# Supplementary Note: Stepwise Redesign of a Three-Helix Minibinder against HPr

## Target and starting design

The target is the phosphocarrier protein HPr from Paenibacillus, which relays phosphate in the bacterial sugar-uptake system; the sequence used may be one domain of it.

Target sequence: MLKRSYTLLDPDGLHARPANELVYTAGRYLDCALFAEFDGRRVTLHSILGFLTLTARQGGVLTVTADGPNEIEALDALQAVIEREGIGQLIEAS

The binder is an 86-residue helical minibinder.

Starting design: NNEEVIKRIMEEEFERVAKRLLDVYENGASKEEIEELIDEIEKIIKLYEKLAKRFKDNPKIVEELDQYLFNYKLMKKDLREMLEEQ

Folding the sequences together gives this model.
């Protein structure tokens, strides 16, 4: 199980556009359990409805958890989307 | 520029449908209202599948359509599960 956290940069937070791309990307790793956590709420990244209920906002911390086959590759793919699209910036930590 | 207009139209449509999905989930809806939203989503899926074939030589448009198609299908599954709970 691996985790990566991001400071959210998008002025509109995790609205439908970032949700669309992140859930689609997660769909390449259906055998891997993928979760997004914000403000104490945790949802599966394999559900578009679940993700939309997260209501994450700019300036907050999004944590992505991967547990299962190809968890490193899944986190790398999600990180690439988050950074490329200006959704958030990786928090370097342990 | 034409690609930007198409992307904006698809994004606006997805945002509208996503808002309706959340509203149905959070505030509840009748069986008929849920079925109506499923039917709308099915029409969008059929249109986007036709567009993906028509624009098969434009990989940026096809990629955008594939992302929306994936998520519209998930939304339809969510709505069908809500319907089964009634």
């Amino acid at each position: 199980m691996l985790k990566r956290s991001y400071t959210l940069l998008d002025p509109d937070g995790l609205h439908a556009r970032p949700a669309n791309e992140l859930v689609y990307t997660a769909g390449r790793y259906l055998d891997c359990a993928l979760f997004a956590e914000f403000d104490g709420r945790r949802v599966t990244l394999h559900s578009i409805l679940g993700f939309l209920t997260l209501t994450a906002r700019q300036g907050g911390v999004l944590t992505v958890t991967a547990d299962g086959p190809n968890e490193i590759e899944a986190l790398d793919a999600l990180q690439a989307v988050i950074e490329r699209e200006g959704i958030g910036q990786l928090i370097e930590a342990s | 520029n034409n690609e930007e207009v198409i992307k904006r139209i698809m994004e606006e449509e997805f945002e509208r449908v996503a808002k309706r999905l959340l509203d149905v989930y959070e505030n509840g809806a009748s069986k008929e209202e849920i079925e109506e939203l499923i039917d709308e989503i099915e029409k969008i899926i059929k249109l986007y599948e036709k567009l993906a074939k028509r624009f098969k030589d434009n990989p940026k448009i096809v990629e955008e359509l594939d992302q929306y198609l994936f998520n519209y299908k998930l939304m339809k599954k969510d709505l069908r599960e809500m319907l089964e709970e009634q």

No binding was measured here: the complexes and the effects of every swap alike are computed by a structure prediction model.

The modelled site on the target is a largely nonpolar surface formed by A16, A19, V23, I48, L49 and L52, with polar or charged residues around it, among them R17, N20, E21 and S47. Two binder helices cover it. On helix 1, binder F14 sits against target A16, N20 and I48, while binder A18, L21, L22 and Y25 line up along L49, L52 and T53. Binder E11 and E15 lie near R17 and A16. On helix 3, binder F70 rests on V23, Y24 and G27, binder L74 and M75 meet I48, and binder D78 lies against L49. Binder N71 hydrogen-bonds to N20, both side chain and backbone, and binder Q67 also hydrogen-bonds to N20. Helix 2 has no listed contact with the target.

Each mutant below is made from the running best and compared with it.

## 1. L21M

The first mutant makes one swap, L to M at position 21 on helix 1. It is predicted to impair binding, so the starting design remains the running best. Binder L21 packs against target L49, and M21 keeps that contact, while binder M82 gains one with the same residue. Nothing visible is lost, so the contacts do not explain the decline.

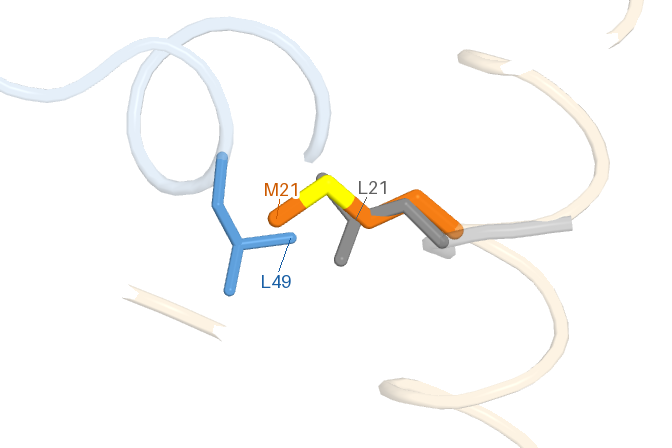
Close-up of L21M near target L49, with the old side chain in gray, the new one in orange and the target in blue. Here and below, any dashes link polar atoms that lie close in one sampled model; the text counts only contacts that most of the models share.

## 2. L22W and N71D

This mutant combines L to W at position 22 on helix 1 with N to D at position 71 on helix 3. Together the swaps are predicted to be severely damaging, and neither is kept. Before them, binder L22 packs on target L52 and T53, and binder N71 hydrogen-bonds to N20 while touching V23 and I48. The model does not place either new side chain reliably, so the new contacts cannot be read. A plausible reason is that tryptophan is much bulkier than leucine and aspartate adds a charge where a neutral amide was, but the pair cannot be separated.

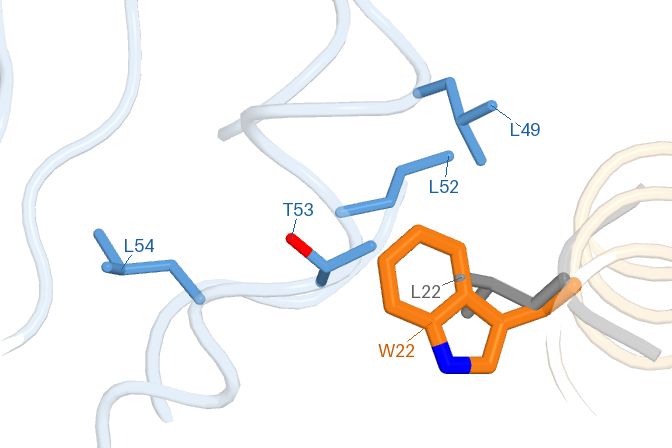
Close-up of L22W, laid onto the earlier design's pose, near target L49, L52, T53 and L54.

## 3. V5A

Here V becomes A at position 5, near the start of helix 1. The swap is predicted to be neutral, and the running best is unchanged. Neither V5 nor A5 has a lasting contact with the target. Trimming a side chain that lies off the interface probably leaves the binding surface as it was.

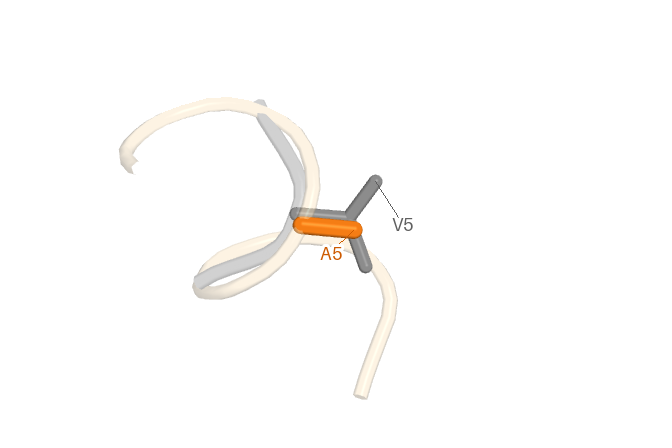
Close-up of V5A, with no target residue near enough to be drawn.

## 4. L74Y

The next mutant carries L to Y at position 74 on helix 3. Predicted affinity decreases sharply, and leucine stays. Binder L74 packs on target I48. Y74 still touches I48 and adds contacts with H46 and S47, plus a hydrogen bond to the backbone of H46. The longer contact list therefore does not account for the loss; perhaps the large, partly polar ring is a poor substitute for a compact nonpolar side chain here.

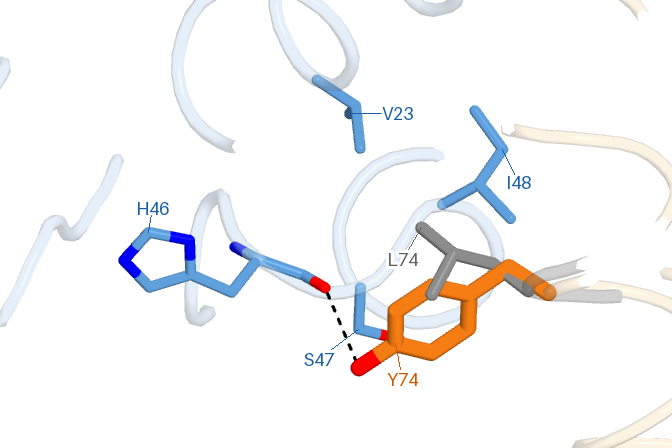
Close-up of L74Y near target V23, H46, S47 and I48.

## 5. E35N and Q67K

Two swaps are made at once: E to N at position 35 on helix 2, and Q to K at position 67 on helix 3. The mutant outperforms the running best in silico, so both are carried forward. Binder residue 35 has no steady contact with the target before or after. Binder Q67 hydrogen-bonds to target N20 and packs on Y24; K67 gives up the hydrogen bond, keeps Y24, and forms a salt bridge with E21. Pairing a positive side chain with that negative one probably helps, even though binder E64 now lies close to E21 with the same charge. The contact changes point to position 67, but no mutant tests either swap alone.

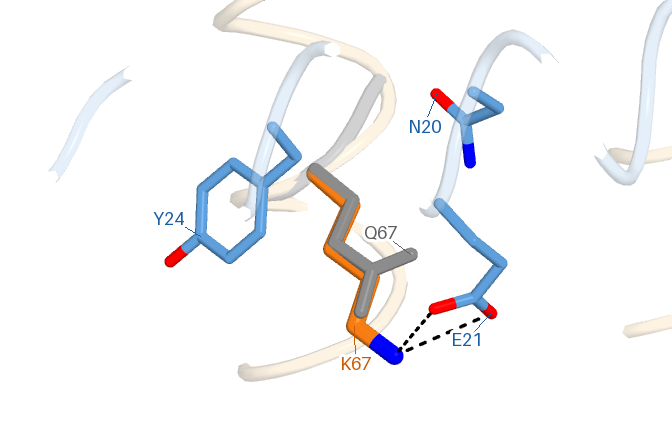
Close-up of Q67K near target N20, E21 and Y24.

## 6. A18Y and M75W

This mutant pairs A to Y at position 18 on helix 1 with M to W at position 75 on helix 3. The combination is predicted to be strongly damaging and is set aside. Binder A18 packs on target L52; Y18 keeps that and reaches H15 and A16. W75 stays on I48, as M75 does. Elsewhere, binder E11 loses R17, E15 loses A16 and L22 loses T53, while Y25, L74 and D78 pick up new contacts. Two much larger side chains may be displacing their neighbours, though the share of each is unknown.

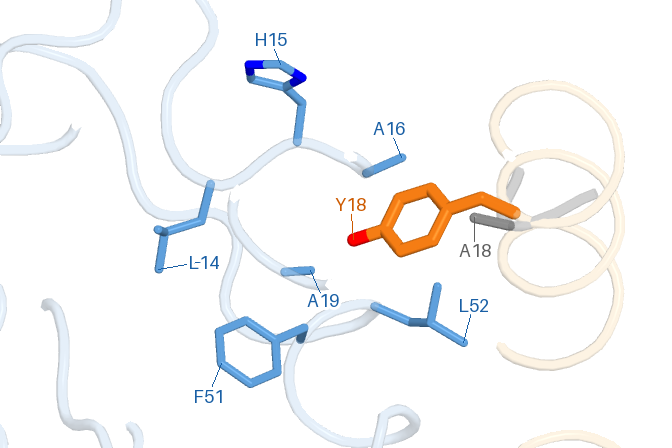
Close-up of A18Y near target L14, H15, A16, A19, F51 and L52.

## 7. F70W and L74K

Both swaps are on helix 3: F to W at position 70 and L to K at position 74. The pair underperforms in silico, and the running best stands. Binder F70 packs on target V23 and Y24, whereas W70 contacts Y24 and G27 but no longer V23. Binder L74 sits on I48; K74 leaves it and hydrogen-bonds to the backbone of H46 instead. Trading nonpolar contact for a charged side chain is a likely cost, but the tryptophan may also contribute.

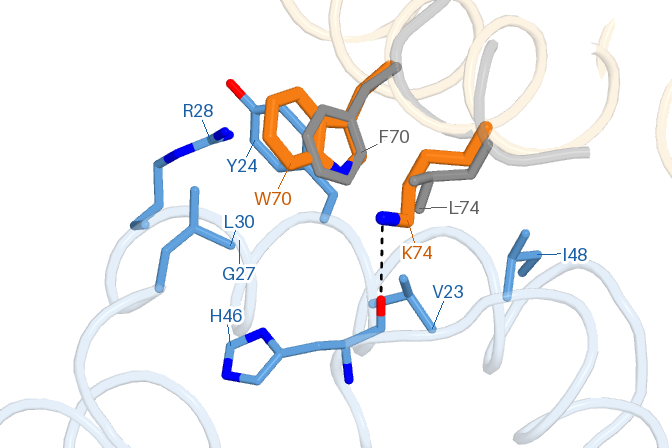
Close-up of F70W and L74K near target V23, Y24, G27, R28, L30, H46 and I48.

## 8. D78E

A single swap, D to E at position 78, changes the far end of the helix 3 contact. It is predicted to improve binding, and E78 joins the running best. Binder D78 only packs against target L49. E78 packs on S47 and hydrogen-bonds to it, and also hydrogen-bonds to the backbone of I48 and L49. Binder L74 gains contact with S47, while N71 gives up I48. Glutamate carries the same charge on a longer side chain, which probably lets it reach these polar groups.

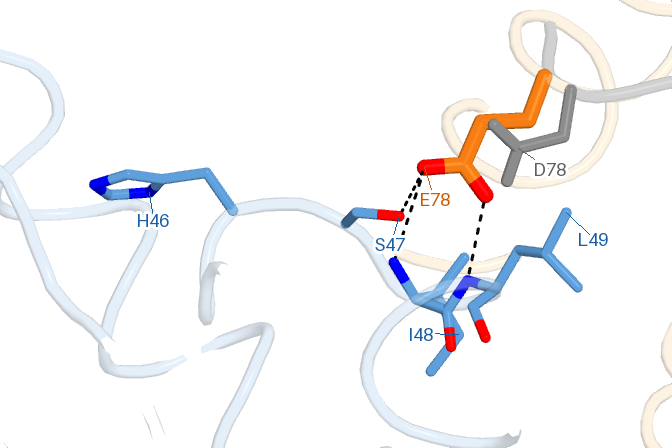
Close-up of D78E near target H46, S47, I48 and L49.

## 9. F70Y

F to Y at position 70 adds a hydroxyl group to the aromatic ring. The swap is predicted to be tolerated, with no real change, and F70 is retained. Phenylalanine and tyrosine both pack on target V23, Y24 and G27. The two rings are similar in size, which likely explains the even result; the hydroxyl makes no listed hydrogen bond.

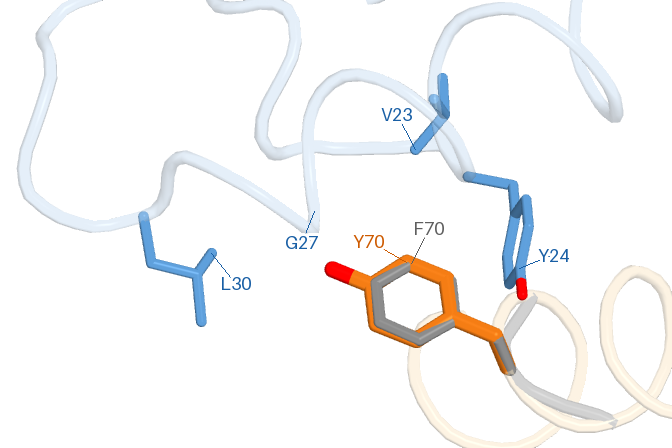
Close-up of F70Y near target V23, Y24, G27 and L30.

## 10. F14L and E78R

F to L at position 14 on helix 1 is combined with E to R at position 78 on helix 3. The mutant is predicted to impair binding, and neither swap is kept. L14 still packs on target A16 and N20 but loses the I48 contact that F14 has. R78 keeps only L49, without the hydrogen bonds of E78. Binder E15 gains hydrogen bonds to H15 and to the backbone of A16 and R17, yet the E11 salt bridge with R17 goes, as do the contacts of A18 and L22 with L52. A smaller nonpolar side chain and a reversed charge are both plausible causes.

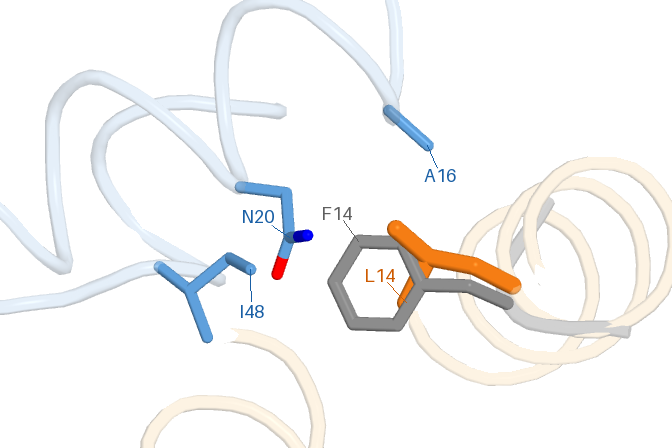
Close-up of F14L near target A16, N20 and I48.

## 11. L22V

Position 22 is revisited with L to V. Predicted affinity stays about the same, and leucine is retained. Binder L22 packs on target L52 and T53, while V22 holds on to L52 alone. Valine is smaller but still nonpolar, which may be enough at this spot.

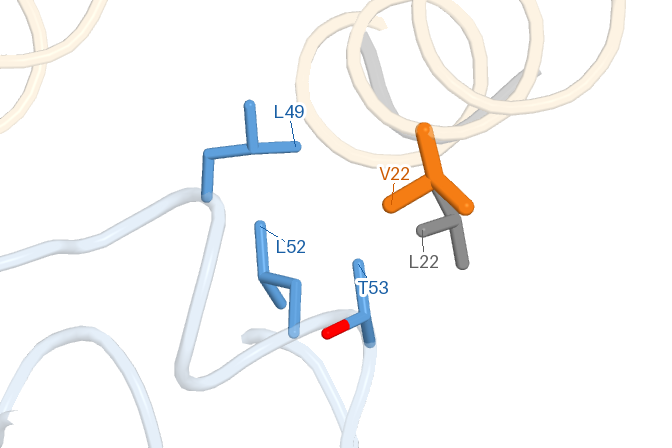
Close-up of L22V near target L49, L52 and T53.

## 12. D57G

This mutant changes D to G at position 57, in a loop of the binder. The effect is predicted to be negligible, and D57 stays. Neither residue has a steady contact with the target. The swap removes a charge and a side chain, but away from the interface that probably matters little.

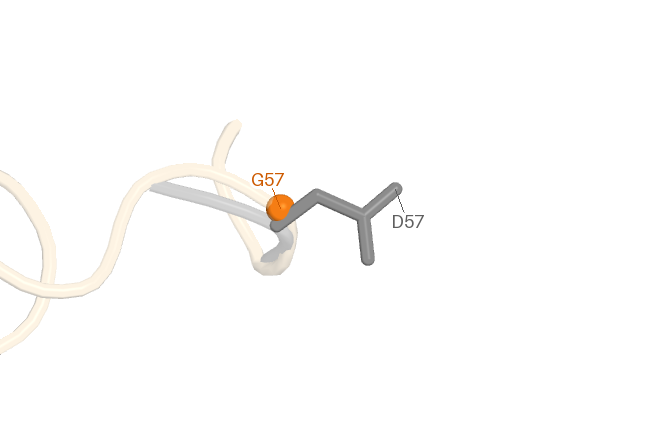
Close-up of D57G, with no target residue near enough to be drawn.

## 13. A18M

A to M is tried by itself at position 18. It is predicted to impair binding, so alanine is kept. Binder A18 packs on target L52; M18 retains that contact and adds A16. The extra contact brings no predicted gain, perhaps because the longer side chain crowds a place suited to a small one.

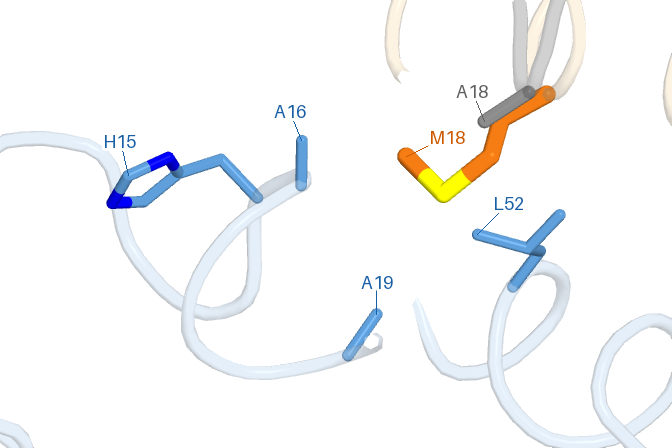
Close-up of A18M near target H15, A16, A19 and L52.

## 14. L21F and E78K

L to F at position 21 on helix 1 is joined by E to K at position 78 on helix 3. Predicted affinity falls steeply, and the running best is unchanged. F21 keeps target L49 and adds L52. K78 packs on L49 but has none of the hydrogen bonds that E78 makes to S47 and to the backbone of I48 and L49. Binder F70 also loses G27, and L74 loses S47. Replacing the negative charge with a positive one is a likely contributor, although the bulkier ring at 21 cannot be cleared.

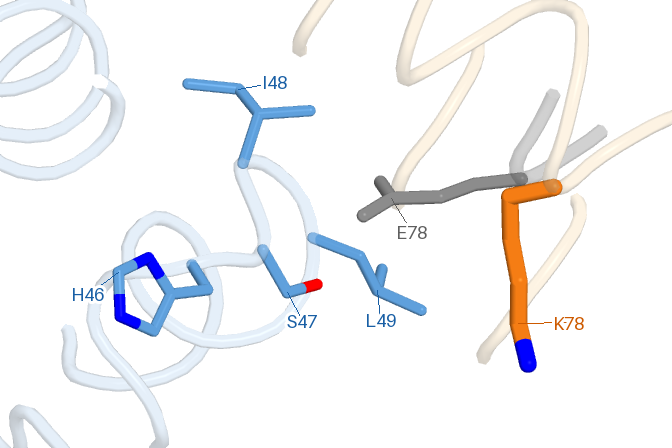
Close-up of E78K near target H46, S47, I48 and L49.

## 15. E11D

E to D at position 11 shortens an acidic side chain on helix 1. The model predicts essentially no change, and E11 remains. Binder E11 packs on target R17 and forms a salt bridge with it; D11 keeps the packing without the salt bridge. Binder E15 gains a hydrogen bond to the backbone of A16, which may offset the loss.

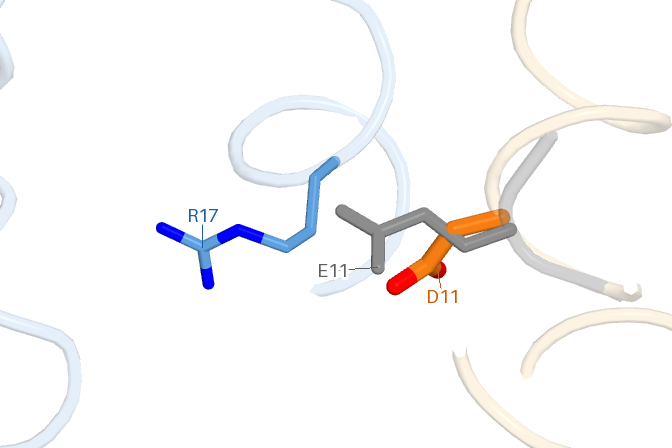
Close-up of E11D near target R17.

## 16. N2M and E84A

This mutant joins N to M at position 2 with E to A at position 84, close to the two ends of the binder. The pair is predicted to be tolerated without benefit, and neither is adopted. No steady target contact exists at either position, before or after. Both swaps replace polar side chains with nonpolar ones, apparently too far from the target to matter.

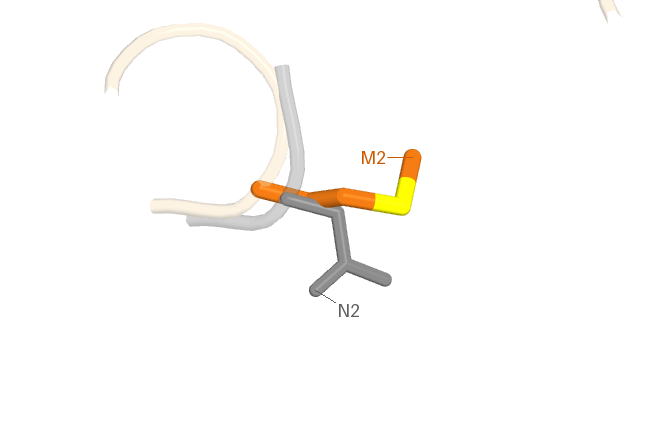
Close-up of N2M, with no target residue near enough to be drawn.

## 17. M10L and F70Y

M to L at position 10 on helix 1 accompanies a second use of F to Y at position 70. Again the prediction is level with the running best, which stays in place. Binder residue 10 has no steady target contact in either form, and Y70 packs on target V23, Y24 and G27 just as F70 does. The likely reason is that both swaps preserve the general character of the side chain.

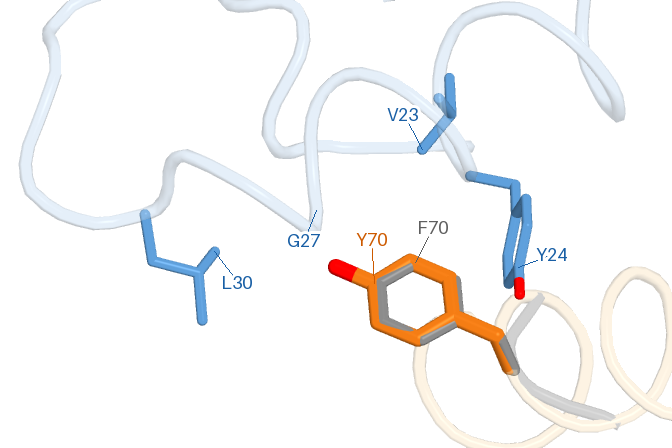
Close-up of F70Y near target V23, Y24, G27 and L30.

## 18. D23K and D66E

D to K at position 23 on helix 1 is paired with D to E at position 66 on helix 3. The mutant is predicted to be neutral, and neither swap is kept. Binder residue 23 has no steady target contact as aspartate or lysine, and residue 66 makes only marginal contact with target Y24 in both forms. Even the charge reversal at 23 seems to lie too far out to register.

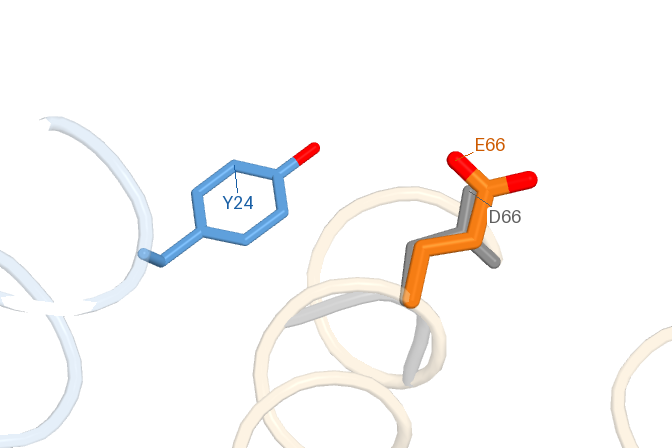
Close-up of D66E near target Y24.

## Final design

The overall best is the mutant from section 8, which combines E35N, Q67K and D78E and is predicted to bind better than the starting design.

Final design: NNEEVIKRIMEEEFERVAKRLLDVYENGASKEEINELIDEIEKIIKLYEKLAKRFKDNPKIVEELDKYLFNYKLMKKELREMLEEQ

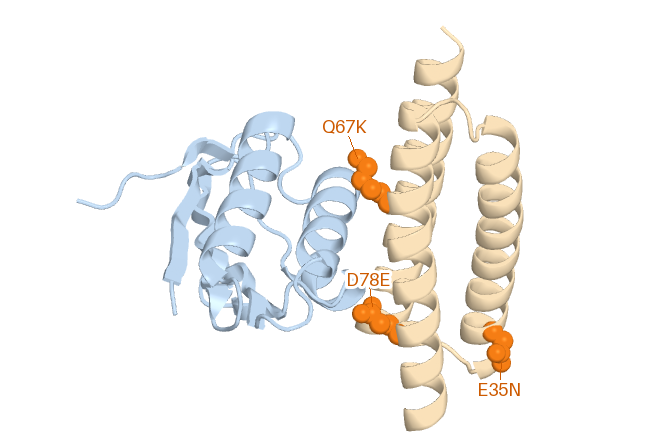
The whole final complex, with the target in pale blue, the binder in pale orange and the side chains that differ from the start as orange spheres.

## What this target wants from a binder

The predictions favor a nonpolar core with well-chosen charges at its edges. Toward target I48, L49 and L52, they favor leucine at binder positions 21 and 74 and alanine at 18. Methionine at 21, tyrosine at 74 and methionine at 18 each lower the prediction alone, even though they keep or add contacts, so a longer contact list is not a reliable guide. Position 22 accepts leucine or valine; tryptophan there is tested only alongside N71D, in a mutant that fares very poorly.

At position 70, beside V23, Y24 and G27, either phenylalanine or tyrosine serves; tryptophan remains in doubt because it appears only with L74K. Phenylalanine at 14 and methionine at 75 are the safer choices, but their replacements are likewise tested only in pairs. N71 is worth keeping for its hydrogen bonds to N20, with the same caution.

Among the charged positions, 78 gives the clearest lesson. Glutamate, which hydrogen-bonds around S47, I48 and L49, is favored over the shorter aspartate, while arginine and lysine appear only in mutants that do worse, each with a second swap. Lysine at 67 suits the negative E21, though its benefit is not isolated from E35N. An acidic residue at 11 faces R17, and aspartate does about as well as glutamate.

Swaps at positions without steady target contact, such as 5 and 57, leave the prediction flat. The predictions favor spending effort on the interface itself: keep its nonpolar side chains compact, avoid bulk at 18 and 74, and match charge to the target's edge.